Substitutions in a nanobody against an archaeal DUF5655 domain-containing protein

Target sequence: MKVEREFYQYYLEYRVGSQEEYGVLLARFISRICERYPMVDYRISASSNLKVVMYFGGDNEIELKYAPPPYVGEYHNTKAFLQISCKTEKLLKECLDIFKATLVECELAKGEKN

Starting nanobody (VHH) sequence: QVQLQESGGGLVQAGGSLRLSCAASGSGGDDIGEGWYRQAPGKQRELLASILLRFGPKYADSVKDRFTISRDNAKNTVYLQINSLKPEDTAVYYCNSRTLDENFRAEPYWGQGTQVTVSS

This is the structural model for those sequences.
């Protein structure tokens, strides 16, 4: 984890099989965060690449940054990124755990259809 | 890397109970959780229960009143308590472990299964 100006950040890259899978994954993850920490704001930035930044909790204690579905580009069709920024290391670990569990939950759902 | 050993199956009368165990050994990536499945002859494997980080237990509607999943982290073991058993619960029961590698890809590991047979 990286400590900078009272924020703990984790930048991750992961793979998705389709834009639909990407959209479902993000929706589930965001929903899980919202169950615990209300979304308080969001913005869309296009300064270099199209990005969504969402803010959750009191005093924006959680920030999520990601490319909106359906973002186009070779890497963006199968490779996705997520940046999580939190005011505490404990909160960052919680958010990362939720994302990892959401990934596995999505994979379990696919296994049921095979 | 991760090896799973199910145990606790057997022959039981209808209305009875069993506690299935899934002991994990070896090392893998980031361990996210476990699930229990079953497969009856001629049927597809079905998910019964799972326990994932921060999410707590989840159950299929068909079993949620009778089955309980739990984890003993000290023993690295996941349990499935199966109560009020019926003949239609007869199946091979499998546990499944999910890890994530350094690229956040899920790597499922399966046990060999344990037979549960419920007699009338």
């Amino acid at each position: 984890m990286k400590v900078e100006r009272e924020f703990y950040q984790y930048y991750l890259e992961y793979r998705v099989g389709s834009q639909e899978e990407y959209g479902v994954l993000l929706a589930r993850f965001i929903s899980r965060i919202c169950e615990r920490y209300p979304m308080v704001d969001y913005r869309i930035s296009a300064s270099s690449n199209l990005k969504v930044v969402m803010y959750f909790g009191g005093d924006n204690e959680i920030e999520l940054k990601y490319a909106p579905p359906p973002y186009v580009g070779e890497y963006h069709n199968t490779k996705a990124f997520l940046q999580i920024s939190c005011k505490t290391e404990k909160l960052l670990k919680e958010c990362l755990d939720i994302f990892k569990a959401t990934l596995v939950e999505c994979e379990l759902a696919k296994g049921e259809k095979n | 890397q991760v090896q799973l050993q199910e145990s606790g199956g057997g022959l039981v009368q209808a209305g009875g109970s069993l506690r299935l165990s899934c002991a994990a050994s070896g090392s893998g990536g980031d361990d996210i959780g476990e699930g229990w499945y079953r497969q009856a002859p001629g049927k597809q494997r079905e998910l019964l229960a799972s326990i994932l980080l921060r999410f707590g237990p989840k159950y299929a509607d068909s079993v949620k009143d009778r089955f309980t999943i739990s984890r003993d982290n000290a023993k690295n073991t996941v349990y499935l308590q199966i109560n009020s058993l019926k003949p239609e619960d007869t199946a091979v029961y499998y546990c499944n472990s999910r890890t994530l590698d350094e690229n956040f890809r899920a790597e499922p590991y399966w046990g060999q299964g344990t037979q549960v047979t419920v007699s009338s």

The site on the target is mostly helical. Hydrophobic Ile98, Ala101, Leu103, Val104 and Leu108 lie among charged residues such as Asp97, Lys100, Glu105 and Glu107, with Arg32, Arg36 and a strand bearing Leu12 nearby. All three of the binder's CDR loops reach this surface. Residues are numbered sequentially along each chain, not by an antibody scheme. Every structure and binding outcome here is computed, and none comes from an experiment. Each candidate is built on and compared with the running best, initially the starting nanobody.

1. What happens on changing the binder's leucine 52 to phenylalanine? Prediction: The calculation strongly disfavors it. In CDR2, Leu52 rests against the target's Val104 and Glu105, whereas the candidate has no reliably modelled binding position. A rigid ring may be too bulky this close to the helix. Leucine stays.

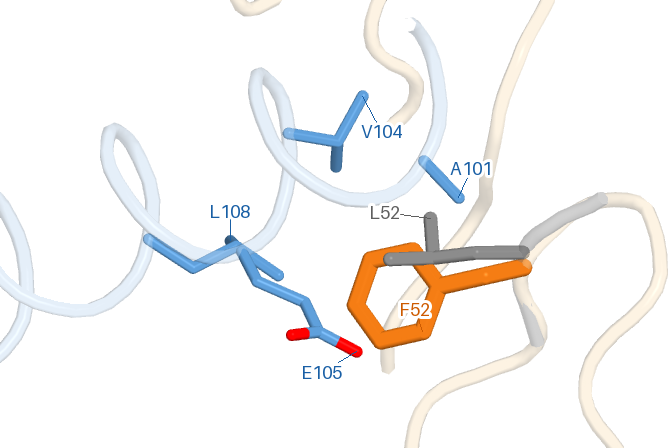
Binder leucine 52 to phenylalanine near target Ala101, Val104, Glu105 and Leu108, with the old side chain gray, the new one orange and target residues blue. In every panel, a dashed line is a polar contact in that particular model; the text goes by what most predictions agree on, which may be fewer bonds.

2. How does the binder fare with leucine 100 to tryptophan, in CDR3? Prediction: Affinity is predicted to be much lower. Leu100 lies against the target's Lys100, whose long hydrocarbon stem can suit an aliphatic partner. With tryptophan the complex cannot be modelled with confidence, perhaps because the double ring lacks room. The substitution is dropped.

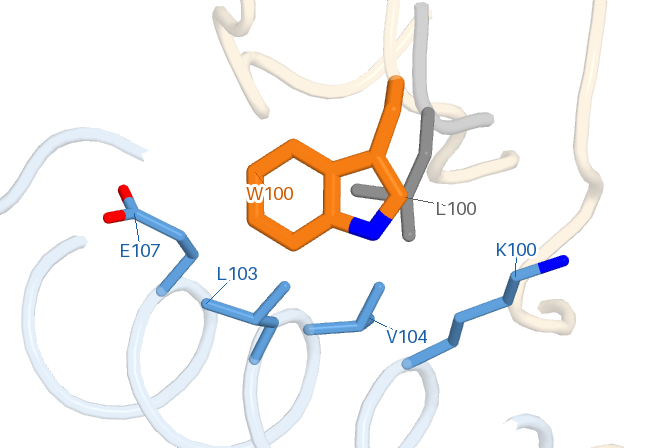
Binder leucine 100 to tryptophan, overlaid on the earlier pose, near target Lys100, Leu103, Val104 and Glu107.

3. What follows from arginine 54 to tyrosine, phenylalanine 55 to alanine and phenylalanine 104 to glycine together? Prediction: This candidate is heavily disfavored by the calculation. The binder's Arg54 makes a salt bridge to target Asp97 and a backbone hydrogen bond to target Arg36. Its Phe55 covers target Ile98 and Ala101, and its Phe104 meets target Leu12, Lys100 and Leu103. No dependable complex emerges once the charge and both phenylalanines are gone, though no single substitution can be blamed. None is kept.

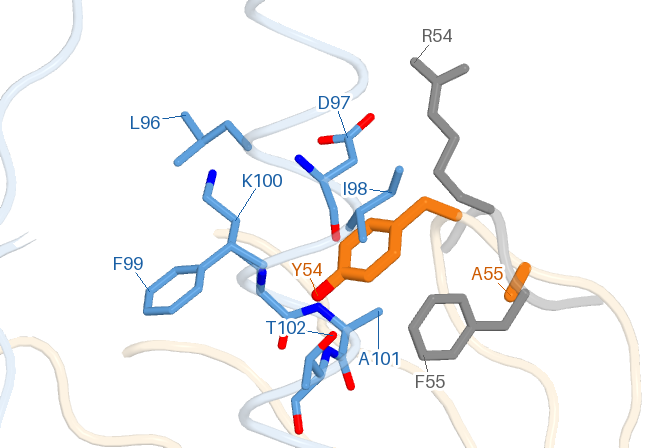
Binder arginine 54 to tyrosine and phenylalanine 55 to alanine, overlaid on the earlier pose, beside the target stretch from Leu96 to Thr102.

4. What is the effect of alanine 106 to asparagine, in CDR3? Prediction: Predicted affinity is higher. The binder's Ala106 sits against target Glu107, while asparagine only grazes Glu107 and Val104. Binder Lys58 also loses its salt bridge to target Glu105, and binder Arg98 leaves target Leu108. A polar amide may suit the acidic neighbor, but the contacts do not explain the gain. This candidate becomes the running best.

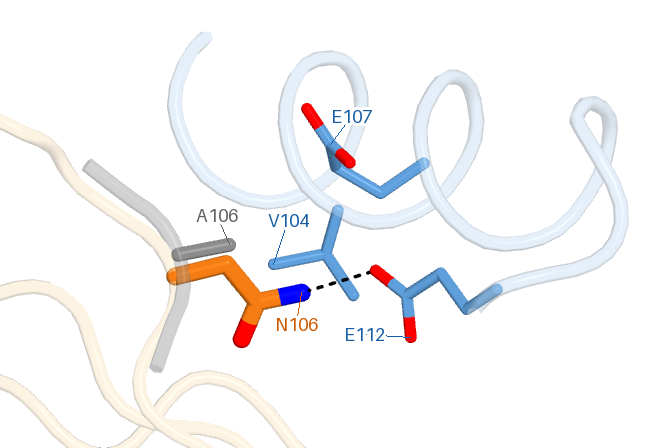
Binder alanine 106 to asparagine near target Val104, Glu107 and Glu112.

5. How do aspartate 30 to tyrosine, leucine 52 to phenylalanine and phenylalanine 55 to tyrosine perform as a set? Prediction: The set has far lower predicted affinity, and its placement on the target is uncertain. It removes the salt bridge from binder Asp30 to target Lys100 and adds a hydroxyl to a ring that lies by target Ile98 and Ala101. Phe52 was already costly alone in the binder and may be enough to account for the result. The running best stands.

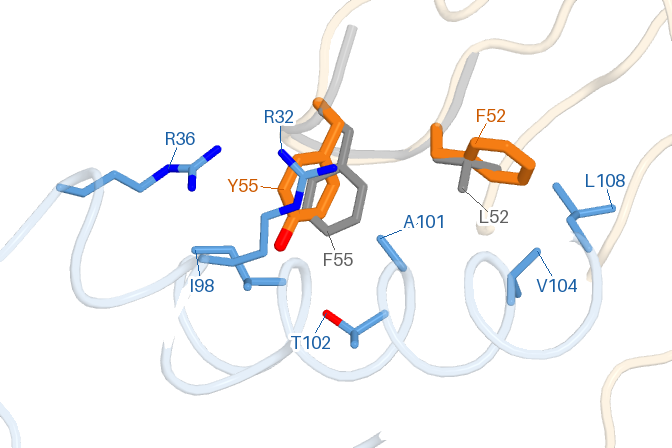
Binder phenylalanine 55 to tyrosine and leucine 52 to phenylalanine, overlaid on the earlier pose, near target Arg32, Ile98, Ala101 and Val104.

6. What does glycine 33 to tyrosine do in CDR1? Prediction: The calculation favors it. Binder Gly33 has no consistent partner, but the tyrosine ring lies over target Val104 and Leu108. Binder Arg98 regains target Leu108 and binder Leu100 reaches target Val104, while binder Leu52 trades target Val104 for Ala101. Covering this hydrophobic patch probably outweighs binder Arg54 losing its contacts with target Arg36 and Ile98. Tyr33 joins Asn106 in the running best.

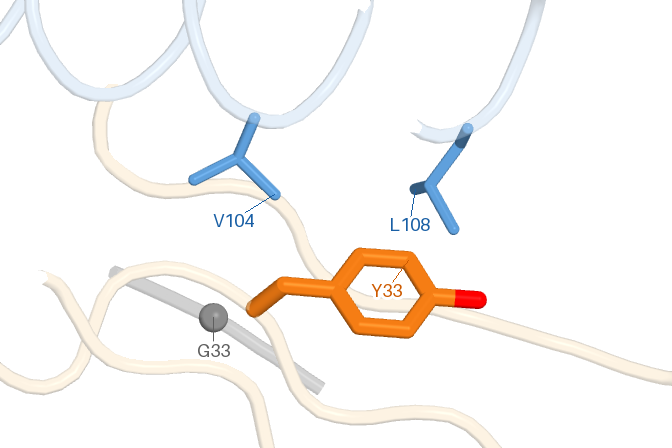
Binder glycine 33 to tyrosine beside target Val104 and Leu108.

7. Does phenylalanine 104 to methionine change anything? Prediction: Predicted affinity is about the same. The binder's Phe104, in CDR3, touches target Tyr10, Leu12, Leu96, Lys100 and Leu103. Methionine gives up Tyr10 and Leu96, keeps the others and adds target Tyr14. A flexible hydrophobic chain apparently serves as well as a ring between strand and helix. The running best retains phenylalanine.

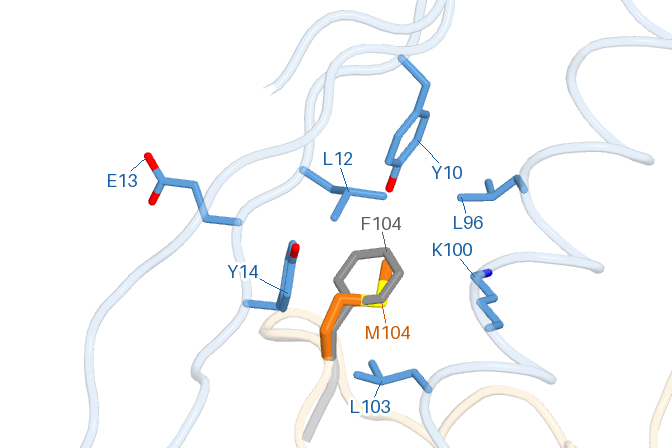
Binder phenylalanine 104 to methionine among target Tyr10, Leu12, Tyr14, Leu96, Lys100 and Leu103.

8. What comes of combining leucine 53 to glycine, leucine 100 to valine and phenylalanine 104 to glycine? Prediction: The combination is strongly disfavored by the calculation. Binder position 53 loses target Asp97, and position 100 keeps target Lys100 but loses Val104. Binder Gly104 only brushes target Leu12 and Leu103, where the ring had broad contact. Lost hydrophobic surface and looser loops are plausible causes, although the three effects cannot be separated here. Nothing is carried forward.

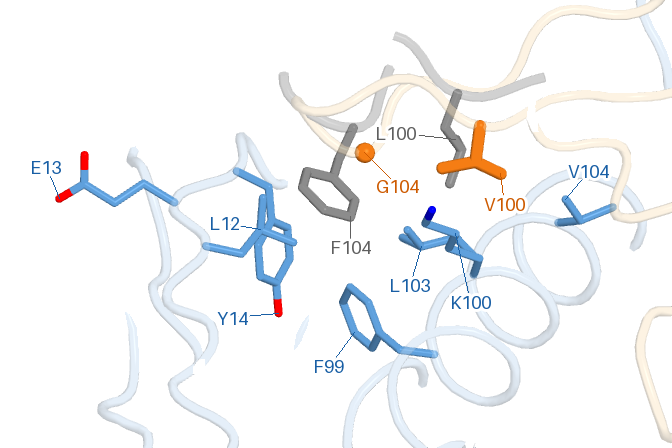
Binder phenylalanine 104 to glycine and leucine 100 to valine near target Leu12, Tyr14, Lys100, Leu103 and Val104.

9. Where does asparagine 106 to isoleucine leave the binder? Prediction: It lowers predicted affinity. Asparagine now rests on target Glu107, and isoleucine adds target Leu103 and Val104 to that contact. Across the interface, however, binder Arg54 loses close contact with target Glu94 and Asp97, and binder Phe55 with target Arg32. The branched side chain may improve its own fit at the expense of CDR2. Asn106 remains.

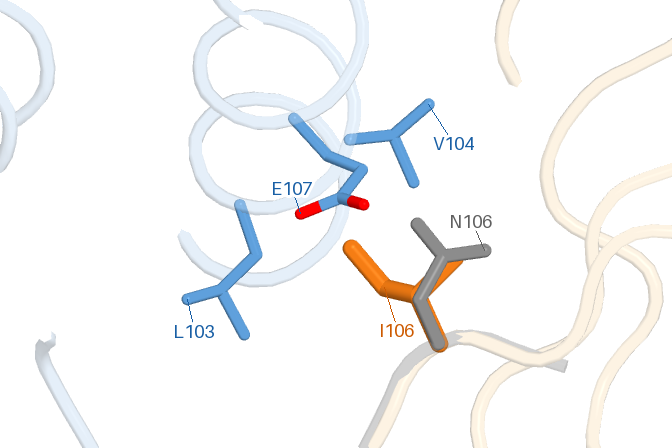
Binder asparagine 106 to isoleucine near target Leu103, Val104 and Glu107.

10. What is the outcome of tyrosine 33 to glutamate? Prediction: Predicted affinity falls sharply. Of the tyrosine's two target partners, glutamate keeps Val104 and loses Leu108, and the binder settles into a different position. A carboxylate is likely a poor cover for this nonpolar patch, since it is costly to strip of water. Tyrosine is retained.

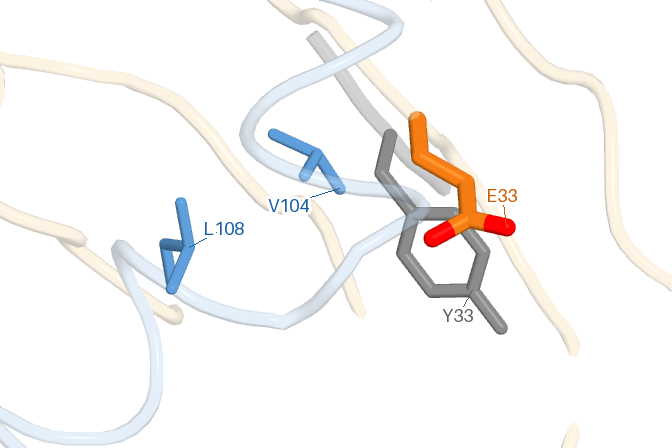
Binder tyrosine 33 to glutamate beside target Val104 and Leu108.

11. How is leucine 100 to lysine judged? Prediction: The calculation disfavors it by a wide margin. The binder's leucine lies against target Lys100 and Val104, but the new lysine makes only glancing contact with the target's Lys100. Lost hydrophobic contact and repulsion between the two positive charges could both contribute, and a few new contacts elsewhere do not compensate. The running best is unchanged.

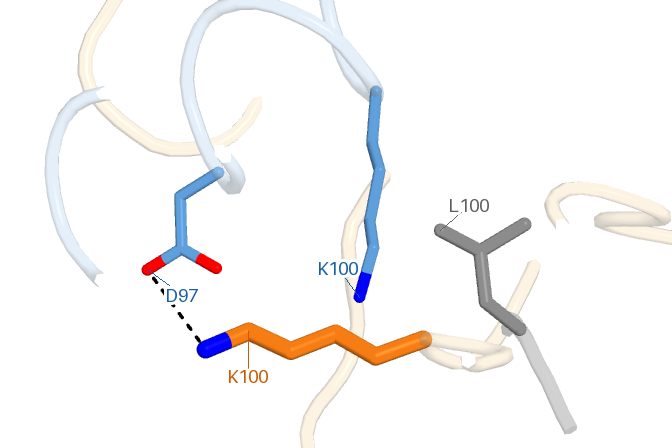
Binder leucine 100 to lysine, with the old binder overlaid on the new pose, near target Asp97 and Lys100.

12. What results from tyrosine 33 to valine, arginine 98 to lysine and phenylalanine 104 to leucine? Prediction: Predicted affinity is far lower, with no trustworthy model of the complex. Binder Tyr33 and Arg98 both cover target Val104 and Leu108, while binder Phe104 spans the surface around target Leu12 and Leu103. Each replacement is smaller, so both patches may be left underfilled, but the individual costs are unknown. All three are discarded.

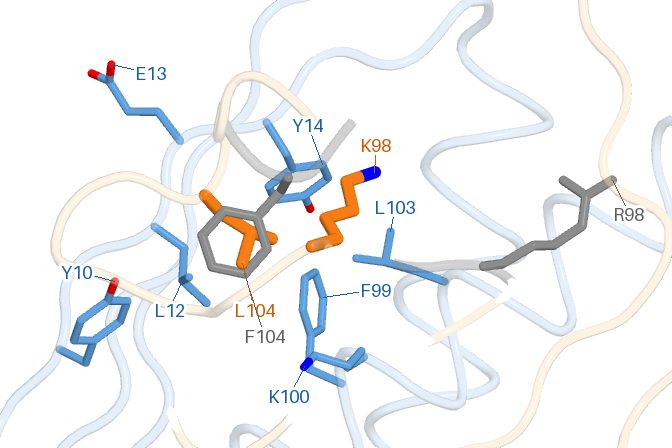
Binder phenylalanine 104 to leucine and arginine 98 to lysine, with target Tyr10, Leu12, Tyr14, Lys100 and Leu103.

13. What does leucine 100 to valine do on its own? Prediction: The calculation finds little difference. Valine keeps target Lys100 and loses target Val104, while binder Arg54 recovers its backbone hydrogen bond to target Arg36. Set beside tryptophan and lysine, this suggests that the position suits a modest aliphatic side chain. It also points to the glycines as the likelier problem in candidate 8. Leu100 stays in the running best.

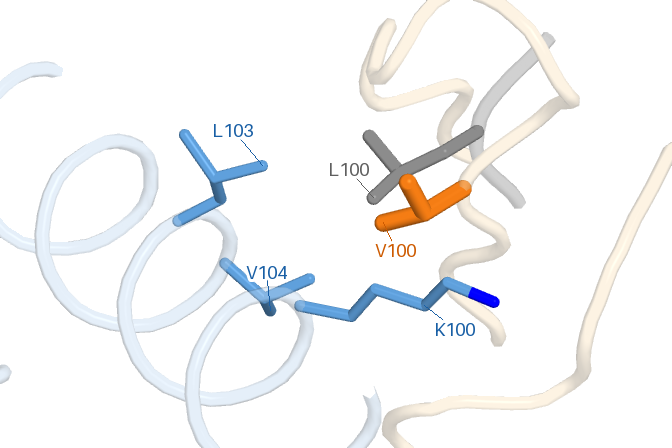
Binder leucine 100 to valine near target Lys100, Leu103 and Val104.

14. How does a candidate with leucine 53 to isoleucine, phenylalanine 55 to leucine and phenylalanine 104 to methionine compare? Prediction: It is favored by the calculation. Binder Ile53 still meets target Asp97, and binder Leu55 keeps target Arg32 and Ala101 while ceding Ile98 to binder Arg54. Binder Met104 rests on the target's strand at Leu12 and Tyr14. Binder Leu100 gains target Leu103, and binder Asn106 now hydrogen-bonds to target Glu107. Methionine alone was neutral, so the gain may come from the CDR2 pair or from the combination. All three enter the running best.

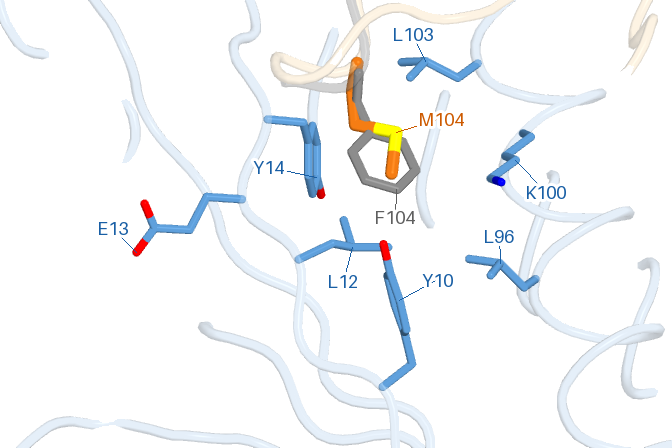
Binder phenylalanine 104 to methionine near target Tyr10, Leu12, Tyr14, Lys100 and Leu103.

15. What happens with aspartate 30 to glycine, tyrosine 33 to leucine and arginine 54 to proline? Prediction: Much lower affinity is predicted, and the binder cannot be placed reliably. The substitutions remove the salt bridge that binder Asp30 now makes to target Lys93, the ring over target Val104 and Leu108, and the salt bridge from binder Arg54 to target Asp97. Proline could also distort CDR2 where it hydrogen-bonds to target Arg36. The causes are entangled, and the set is dropped.

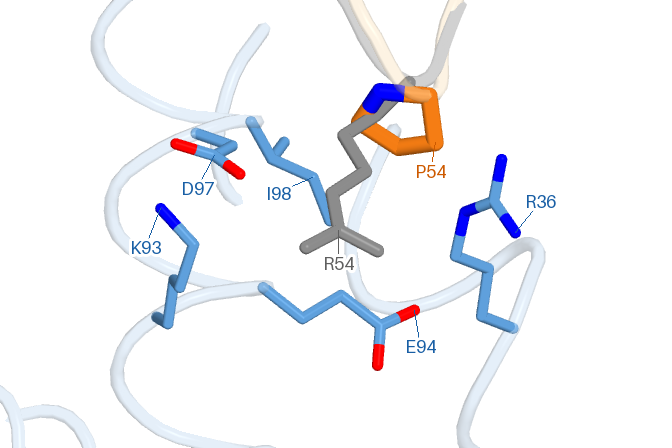
Binder arginine 54 to proline near target Arg36, Lys93, Glu94, Asp97 and Ile98.

16. And what of aspartate 30 to glycine by itself? Prediction: Predicted affinity is essentially unchanged. In CDR1, the binder's Asp30 pairs with target Lys93 but also sits near the like charge of target Asp97, so attraction and repulsion may roughly cancel. Glycine makes no lasting contact, and the hydrogen bond from binder Asn106 to target Glu107 disappears too. The loss in candidate 15 therefore more likely involves positions 33 or 54. Aspartate is kept.

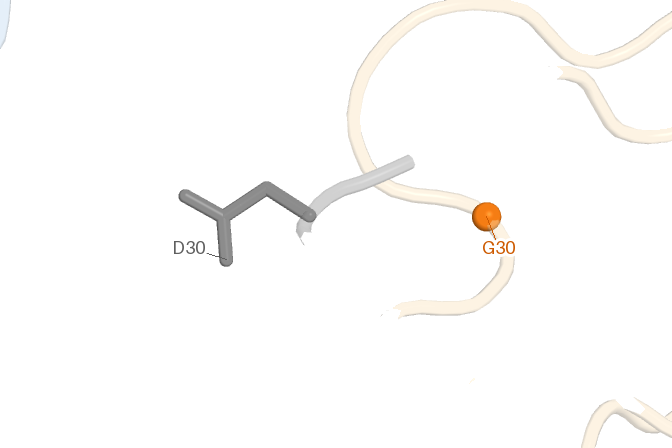
Binder aspartate 30 to glycine, with the old binder overlaid on the new pose and no target residue near enough to draw.

17. What is the result of isoleucine 32 to valine, leucine 52 to valine and isoleucine 53 to threonine? Prediction: The calculation strongly disfavors the trio and yields no convincing bound arrangement. Binder Ile32 touches target Lys100, Ala101 and Val104, binder Leu52 touches target Ala101, Val104 and Glu105, and binder Ile53 touches target Asp97. Shortening all three may open gaps along the helix, though none is tested alone. The running best holds.

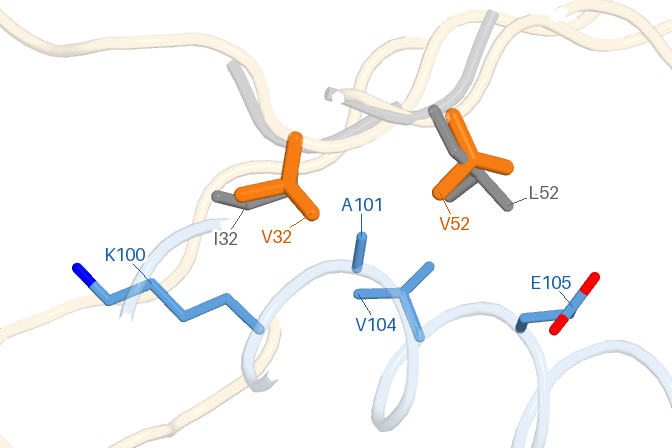
Binder isoleucine 32 to valine and leucine 52 to valine near target Lys100, Ala101, Val104 and Glu105.

The overall best is candidate 14, which carries Tyr33, Ile53, Leu55, Met104 and Asn106. Its predicted affinity is much higher than that of the starting nanobody, and its interface is modelled with confidence.

Final sequence: QVQLQESGGGLVQAGGSLRLSCAASGSGGDDIYEGWYRQAPGKQRELLASILIRLGPKYADSVKDRFTISRDNAKNTVYLQINSLKPEDTAVYYCNSRTLDENMRNEPYWGQGTQVTVSS

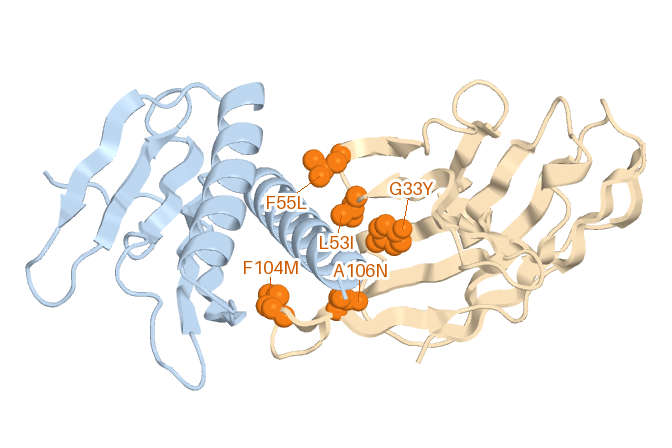
The whole final complex, with the target pale blue, the binder pale orange and the side chains that differ from the start as orange spheres.

The predictions favor a binder that covers the target's helical face at Ala101, Leu103, Val104 and Leu108 with well-fitted side chains. In the binder, that means tyrosine at 33, leucine at 52 and leucine or valine at 100, supported by Ile32 and Arg98. Binder position 104 suits methionine or phenylalanine, reaching toward target Leu12. Ile53 and Leu55 are favored as a set with Met104.

Around that core, the calculation prefers asparagine to alanine or isoleucine at binder position 106, beside target Glu107. The best design also keeps salt bridges from binder Arg54 to target Asp97 and from binder Lys58 to target Glu105, though neither residue is tested alone, while binder Asp30 appears dispensable. The predictions argue against phenylalanine at binder position 52, tryptophan or lysine at 100, glutamate at 33, and sharply trimming the hydrophobic cover at several positions at once.